Q: The target is a DUF5678 domain-containing protein from unclassified Caudoviricetes.

Target sequence: METIFKKERAYFEKKLPEFLKDHRNQIVAIEDEHVIGFFQSMDEALENLIYEMHKKPGTFIVQKVIPLEEELAVVTRVHF

Starting nanobody binder, numbered sequentially along the chain: QVQLQESGGGLVQAGGSLRLSCAASGSTSSIKIMGWYRQAPGKQRELLASISSSGRTEYADSVKDRFTISRDNAKNTVYLQINSLKPEDTAVYYCNSLSFGPGGRLEEYWGQGTQVTVSS

All structures and outcomes here are computed predictions, with no binding measurements behind them.

Is the S54P+L106E variant predicted to bind the target more strongly than the starting design?

A: No, it appears to bind more weakly, so the start remains the baseline. The binder's S54, in CDR2, hydrogen-bonds to target E47, and its L106, in CDR3, rests against target L46 and V62. Proline lacks the hydroxyl, and glutamate brings charge to a greasy patch. Either could explain why the variant has no reliable placement.

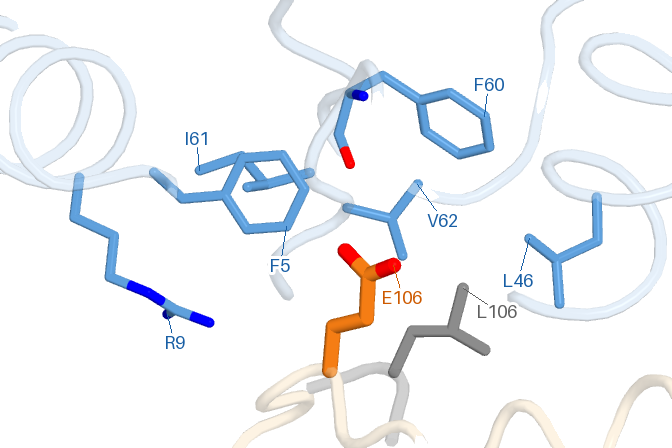
L106E near target L46, F60 and V62, with the old side chain gray, the new one orange and target residues blue. Only one of the repeated predictions is pictured each time, with dashes for its possible hydrogen bonds; only those that persist from model to model count as bonds in the text.

Q: Would R56A+T57V hurt the binder's grip on the target?

A: Yes, it is predicted to weaken binding. In CDR2, R56 forms a salt bridge with target E52 and meets target Y51 through packing and a backbone hydrogen bond, while T57 only grazes Y51. The variant's position is uncertain. Losing arginine's charge and reach is the likelier cause, though the changes are not separated.

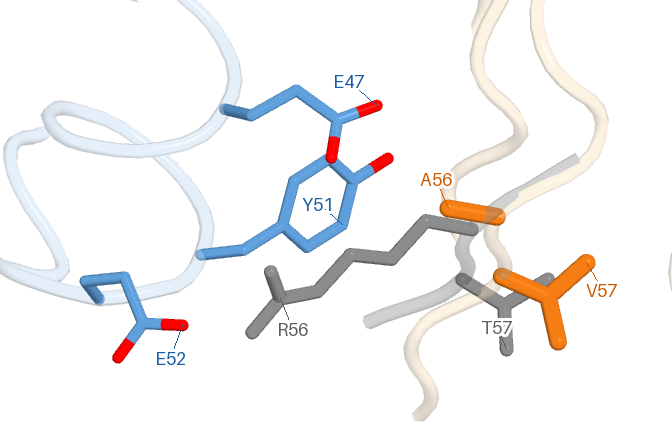
R56A+T57V with target E47, Y51 and E52.

Q: What's the likely effect of K32N+G104P?

A: Likely a large gain in binding, and this becomes the baseline. In CDR1, K32 has a salt bridge to target D43 and packs against target L46, whereas N32 just brushes L46. In CDR3, G104 hardly engages, but P104 lies against target I61 and makes a backbone hydrogen bond with target V62. Binder I33 also reaches target Y51, and binder S53 hydrogen-bonds to D43. Proline may stiffen the loop for pairing with the target's strand, but neither change can be credited alone.

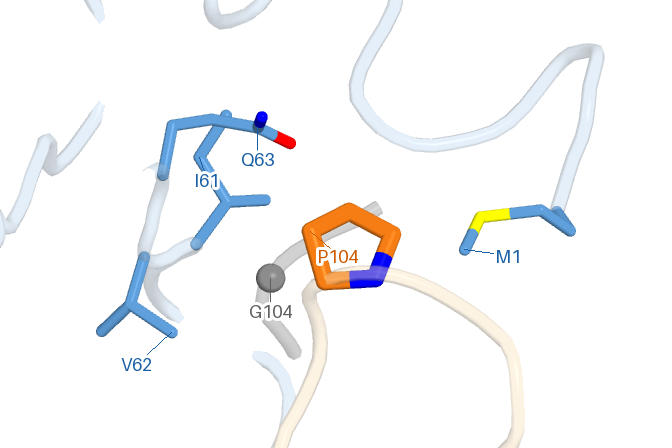
G104P with target M1, I61, V62 and Q63, the old binder overlaid on the new pose.

Q: Is L98N+F100Y expected to give the target a stronger partner than the baseline?

A: No, a much weaker one is predicted. In CDR3, L98 packs against target I50 and P57, while N98 only skims target F5. F100 contacts target M42, L46 and V62, and Y100 swaps M42 for target F60. The binder shifts toward target M1, losing the links from its I33 and S50 to target Y51 and from its S52 to target E47. Added polarity may suit this hydrophobic surface poorly.

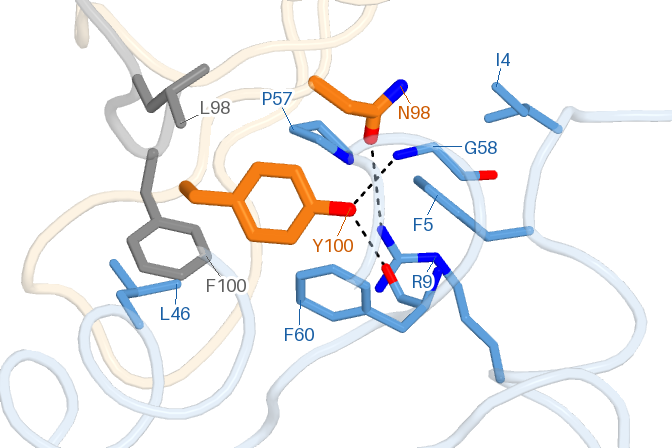
L98N+F100Y with target F5, L46, P57 and F60.

Q: Classify S52N+S54M as affinity-enhancing, affinity-reducing or neutral.

A: Strongly affinity-reducing, by prediction. Both CDR2 serines hydrogen-bond to target E47, and S52 also packs against it. The variant has no dependable pose. Small hydroxyls may fit around this carboxylate in a way that larger side chains cannot.

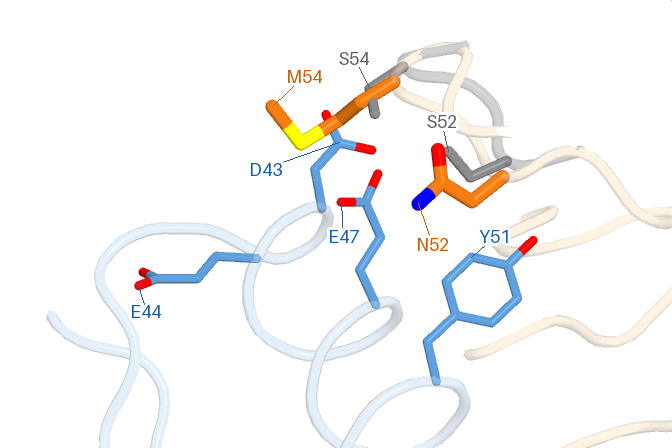
S52N+S54M laid onto the earlier pose, with target D43, E44, E47 and Y51.

Q: Is S50T+R56W predicted to bind more strongly?

A: No, it appears to bind far more weakly. The binder's S50, in CDR2, hydrogen-bonds to target Y51, while its R56 lies along target E47 and Y51 and pairs with E52. No clear arrangement emerges for the variant. Threonine keeps a hydroxyl, but tryptophan cannot replace the salt bridge, so suspicion leans toward R56W.

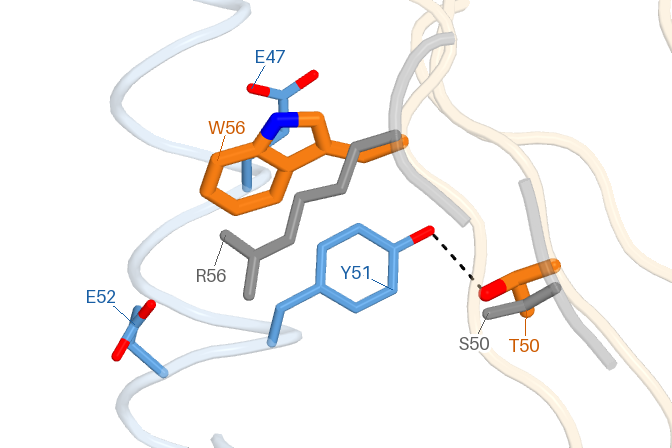
S50T+R56W with target E47, Y51 and E52.

Q: Would S52D+G103A hurt the binder's grip?

A: Yes, the modelled binding weakens sharply. Binder S52 hydrogen-bonds to target E47, whereas D52 bonds to and packs against target Y51. G103, in CDR3, has no lasting contact, and A103 just grazes target V74. The pose moves, separating binder I33 and S50 from Y51 and binder S53 from target D43. Repulsion between aspartate and E47 is a plausible cause.

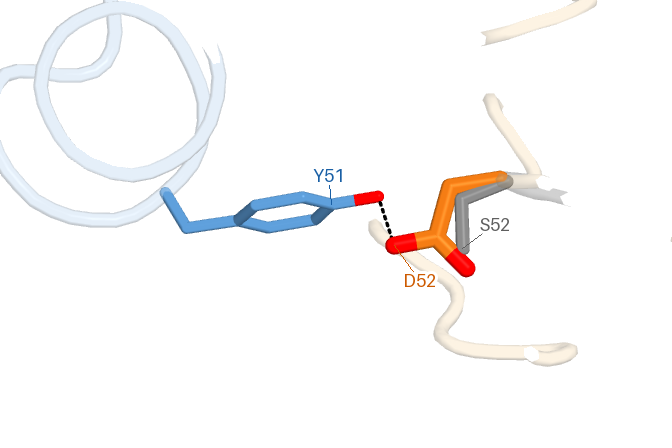
S52D with target Y51, the old binder overlaid on the new pose.

Q: What's the likely effect of L98D+R105N?

A: Likely a large loss in binding. The binder's L98 sits against target I50 and P57, and its R105, also in CDR3, leans on target F5. The variant cannot be placed with confidence. Aspartate is probably costly to bury there, and asparagine lacks arginine's reach.

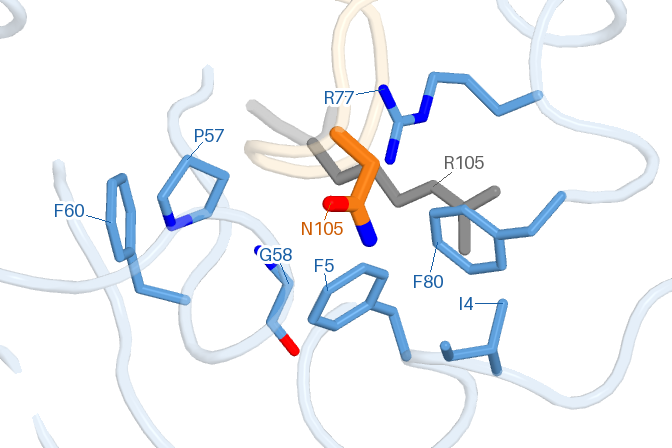
R105N with target I4, F5, P57 and F60.

Q: Does S50K+R56Q make a stronger predicted partner than the baseline?

A: No, a much weaker one, with no trustworthy pose. Binder S50 hydrogen-bonds to target Y51, and binder R56 supplies the charge opposite target E52. Glutamine is neutral, and a lysine at 50 evidently does not compensate, perhaps because it is too long for that spot.

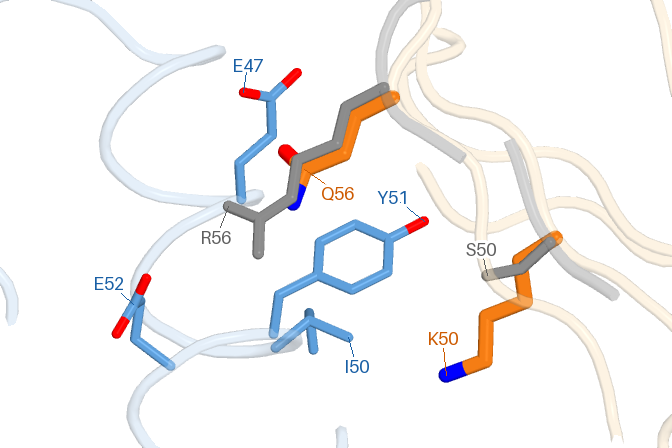
S50K+R56Q with target E47, I50, Y51 and E52.

Q: How would you classify L98A+L106I for affinity?

A: Predicted to be strongly affinity-reducing. Binder L98 covers target I50 and P57, and binder L106 covers target L46, I50 and F60. The variant's docking is unresolved. Both replacements are nonpolar, which suggests that size and shape matter too: alanine is short, and isoleucine branches nearer the backbone.

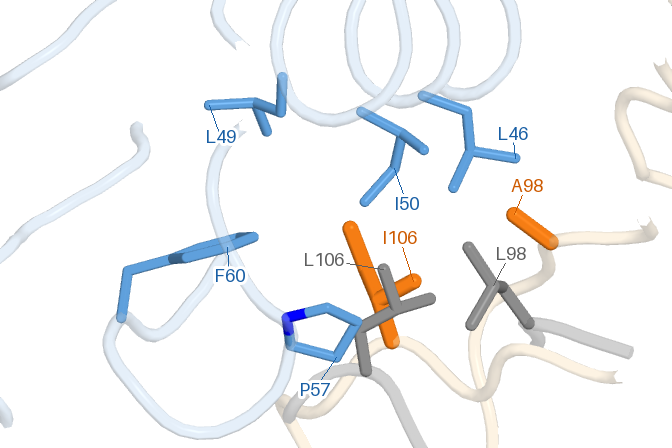
L98A+L106I with target L46, I50, P57 and F60.

Q: Is S54I+L106V predicted to bind more strongly?

A: No, it appears to bind much more weakly. Binder I54 touches target E47 but cannot make serine's hydrogen bond. Binder V106 keeps target F60 but loses leucine's contacts with target L46 and I50. Either loss could account for the result.

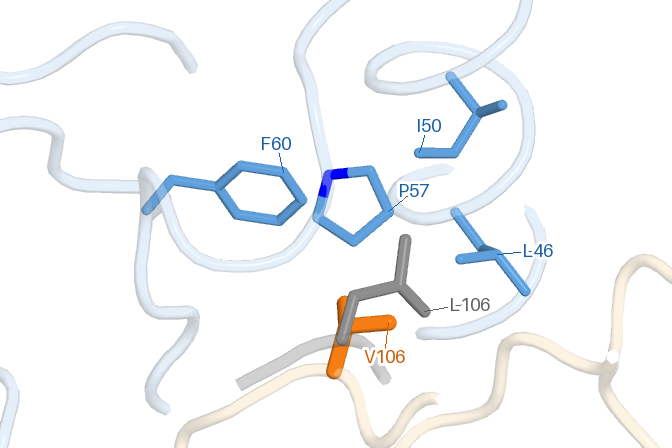
L106V with target L46, I50, P57 and F60.

Q: Would S50N+T57Y hurt the binder's grip?

A: No, it is predicted to improve it, and both changes join the baseline. Binder N50 keeps serine's hydrogen bond to target Y51 and adds packing against it. Binder Y57 lightly touches Y51, where T57 has no steady contact, and binder L98 gains target L46. The amide may fill the space beside Y51 better, although its share of the gain is unknown.

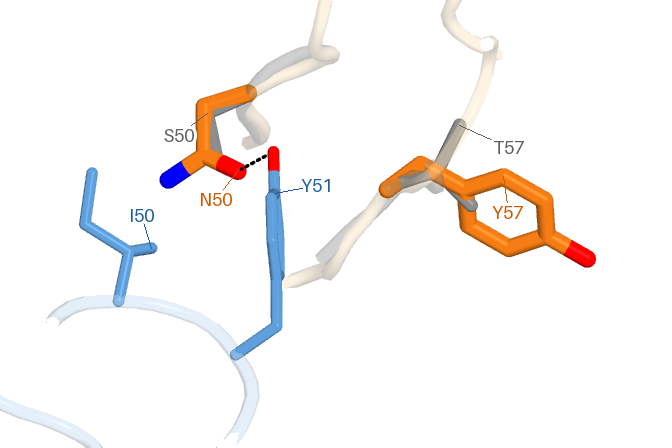
S50N+T57Y with target I50 and Y51, the old binder overlaid on the new pose.

Q: What's the likely effect of S53L?

A: Likely a gain in binding, so it is carried forward. In this baseline, CDR2's S53 only brushes target D43, and leucine does the same. Elsewhere, binder E108 gains contact with target M1, while binder L98 loses target L46. These contacts do not readily explain the improvement.

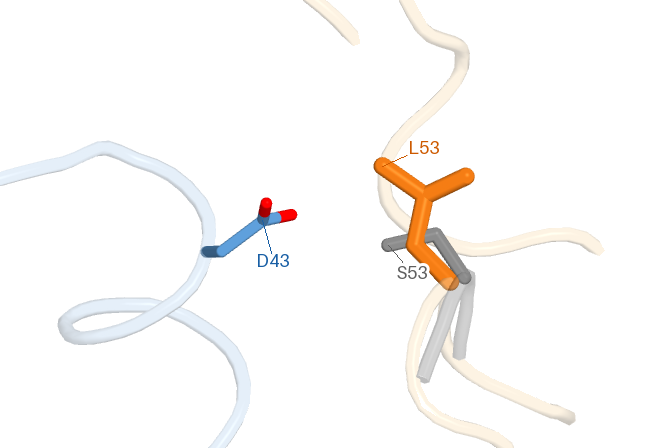
S53L beside target D43.

Q: Is Y57T+F100L expected to give the target a stronger partner?

A: No, a far weaker one is predicted. Restoring the binder's T57 leaves the faint contact with target Y51 as it is. Binder F100 packs against target I27 and M42, but L100 scarcely reaches M42, and binder E108 loses target M1. The missing ring is the likelier explanation, though the reversal at 57 may contribute.

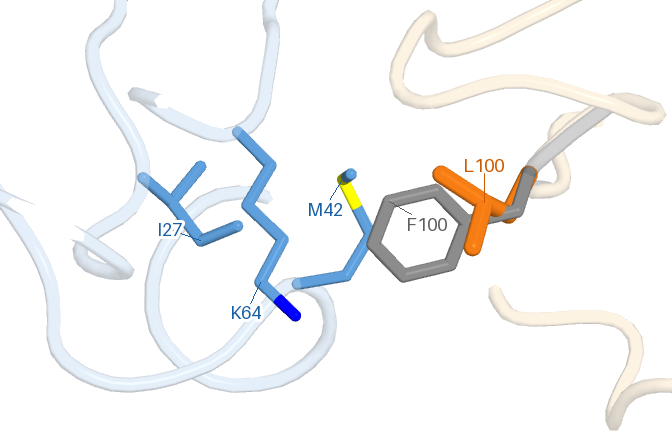
F100L with target I27, M42 and K64.

Q: Classify S52V+R56T by its effect on affinity.

A: Strongly affinity-reducing in the prediction, with no settled pose. Binder S52 and R56 both pack against target E47 and make backbone hydrogen bonds to target Y51. Valine cannot make serine's side-chain bond to E47, and threonine cannot form arginine's salt bridge to target E52, so this polar network probably unravels.

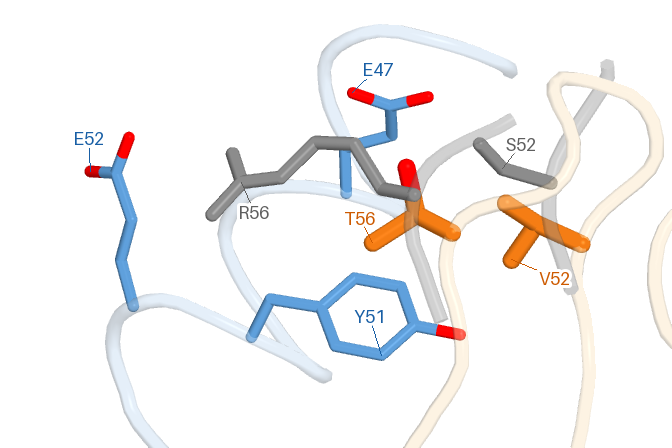
S52V+R56T with target E47, Y51 and E52.

Q: Is N50F+R56M predicted to bind more strongly?

A: No, it appears far weaker, and where it would sit is unclear. Phenylalanine lacks the group that binder N50 uses to hydrogen-bond to target Y51. Methionine has some of binder R56's length but no charge for target E52. Hydrophobic bulk seems a poor substitute here.

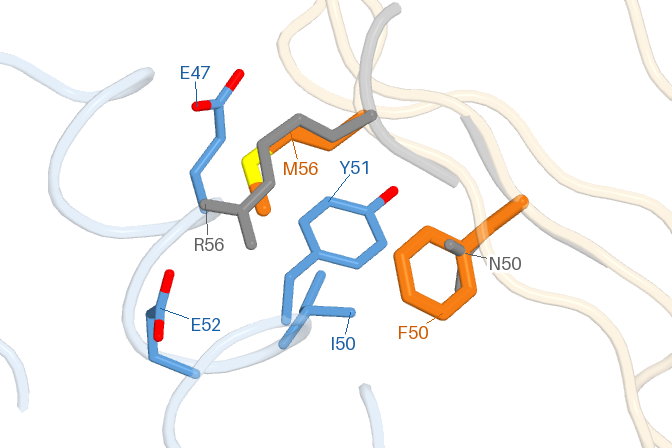
N50F+R56M laid onto the earlier pose, with target E47, I50, Y51 and E52.

Q: Would R105G hurt the binder's grip?

A: Yes, it is expected to weaken binding greatly. Binder R105 now packs against target R9 and Q63 and forms a salt bridge with target E71, despite R9's like charge. Glycine only grazes target V62 and Q63. Binder P104 also loses its packing and backbone bond with target K64, and binder N32 loses target M42. As this is a single change, it suggests that arginine helps hold the surrounding loop in place.

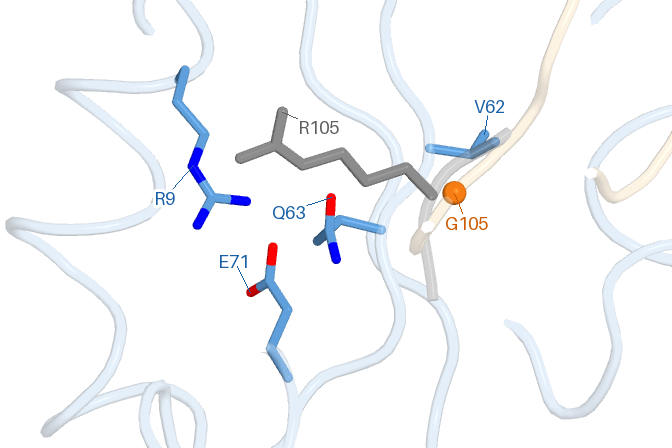
R105G with target R9, V62, Q63 and E71.

Q: What's the likely effect of P104R+R105F?

A: Likely a large loss in binding. Binder P104 packs against target K64, I66 and E71 and bonds to K64's backbone, whereas R104 bonds to target V62's backbone and leans on Q63. Binder F105 meets target E2, F5 and I61, with no salt bridge to E71. In the shifted pose, binder I33 and F100 gain contacts, but binder N32 and L106 lose target M42, and L106 loses its backbone bond to V62. The new packing apparently cannot repay these losses.

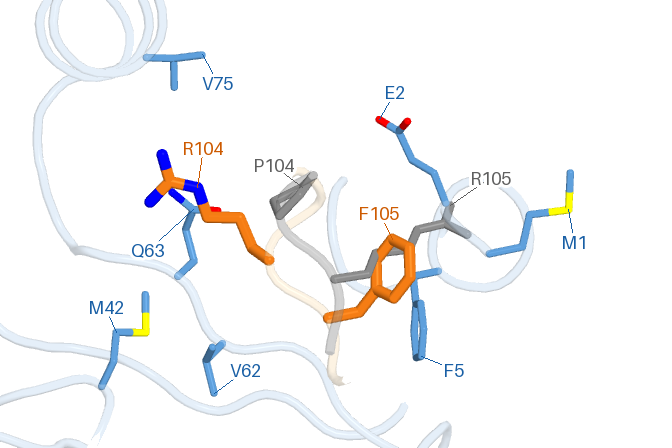
P104R+R105F with target E2, F5, V62 and Q63, the old binder overlaid on the new pose.

Q: Which design is best overall?

A: The one carrying K32N+S50N+S53L+T57Y+G104P. It is predicted to bind far better than the start, with a confidently modelled interface.

Final sequence: QVQLQESGGGLVQAGGSLRLSCAASGSTSSINIMGWYRQAPGKQRELLANISLSGRYEYADSVKDRFTISRDNAKNTVYLQINSLKPEDTAVYYCNSLSFGPGPRLEEYWGQGTQVTVSS

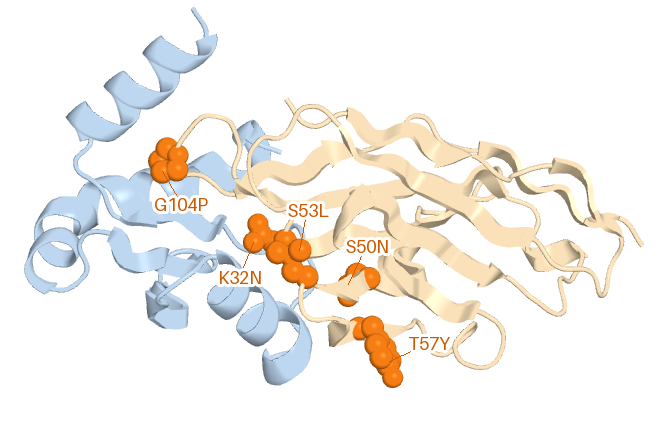
The final complex, with the target pale blue, the binder pale orange and side chains that differ from the start as orange spheres.

Q: What does this target want from a binder?

A: The predictions favor polar CDR2 side chains facing target E47, Y51 and E52: asparagine at 50, small hydroxyls at 52 and 54, and arginine at 56. The binder's Y57 and L53 belong to improved designs, but neither has a clear role in contact.

They also favor hydrophobic cover for target I27, M42, L46, I50, P57 and V62, supplied by binder I33, L98, F100 and L106. Binder N32 adds packing and a hydrogen bond to target D43. In CDR3, P104 and L106 pair with the backbone of the target's strand at K64 and V62, while R105 reaches target E71.

Designs fare worse in the predictions when they replace the binder's S52, S54, R56 or R105, or put smaller, more polar or differently branched side chains at 98, 100 or 106. Among these positions, only 105 is changed on its own, so the other preferences are inferences from paired changes.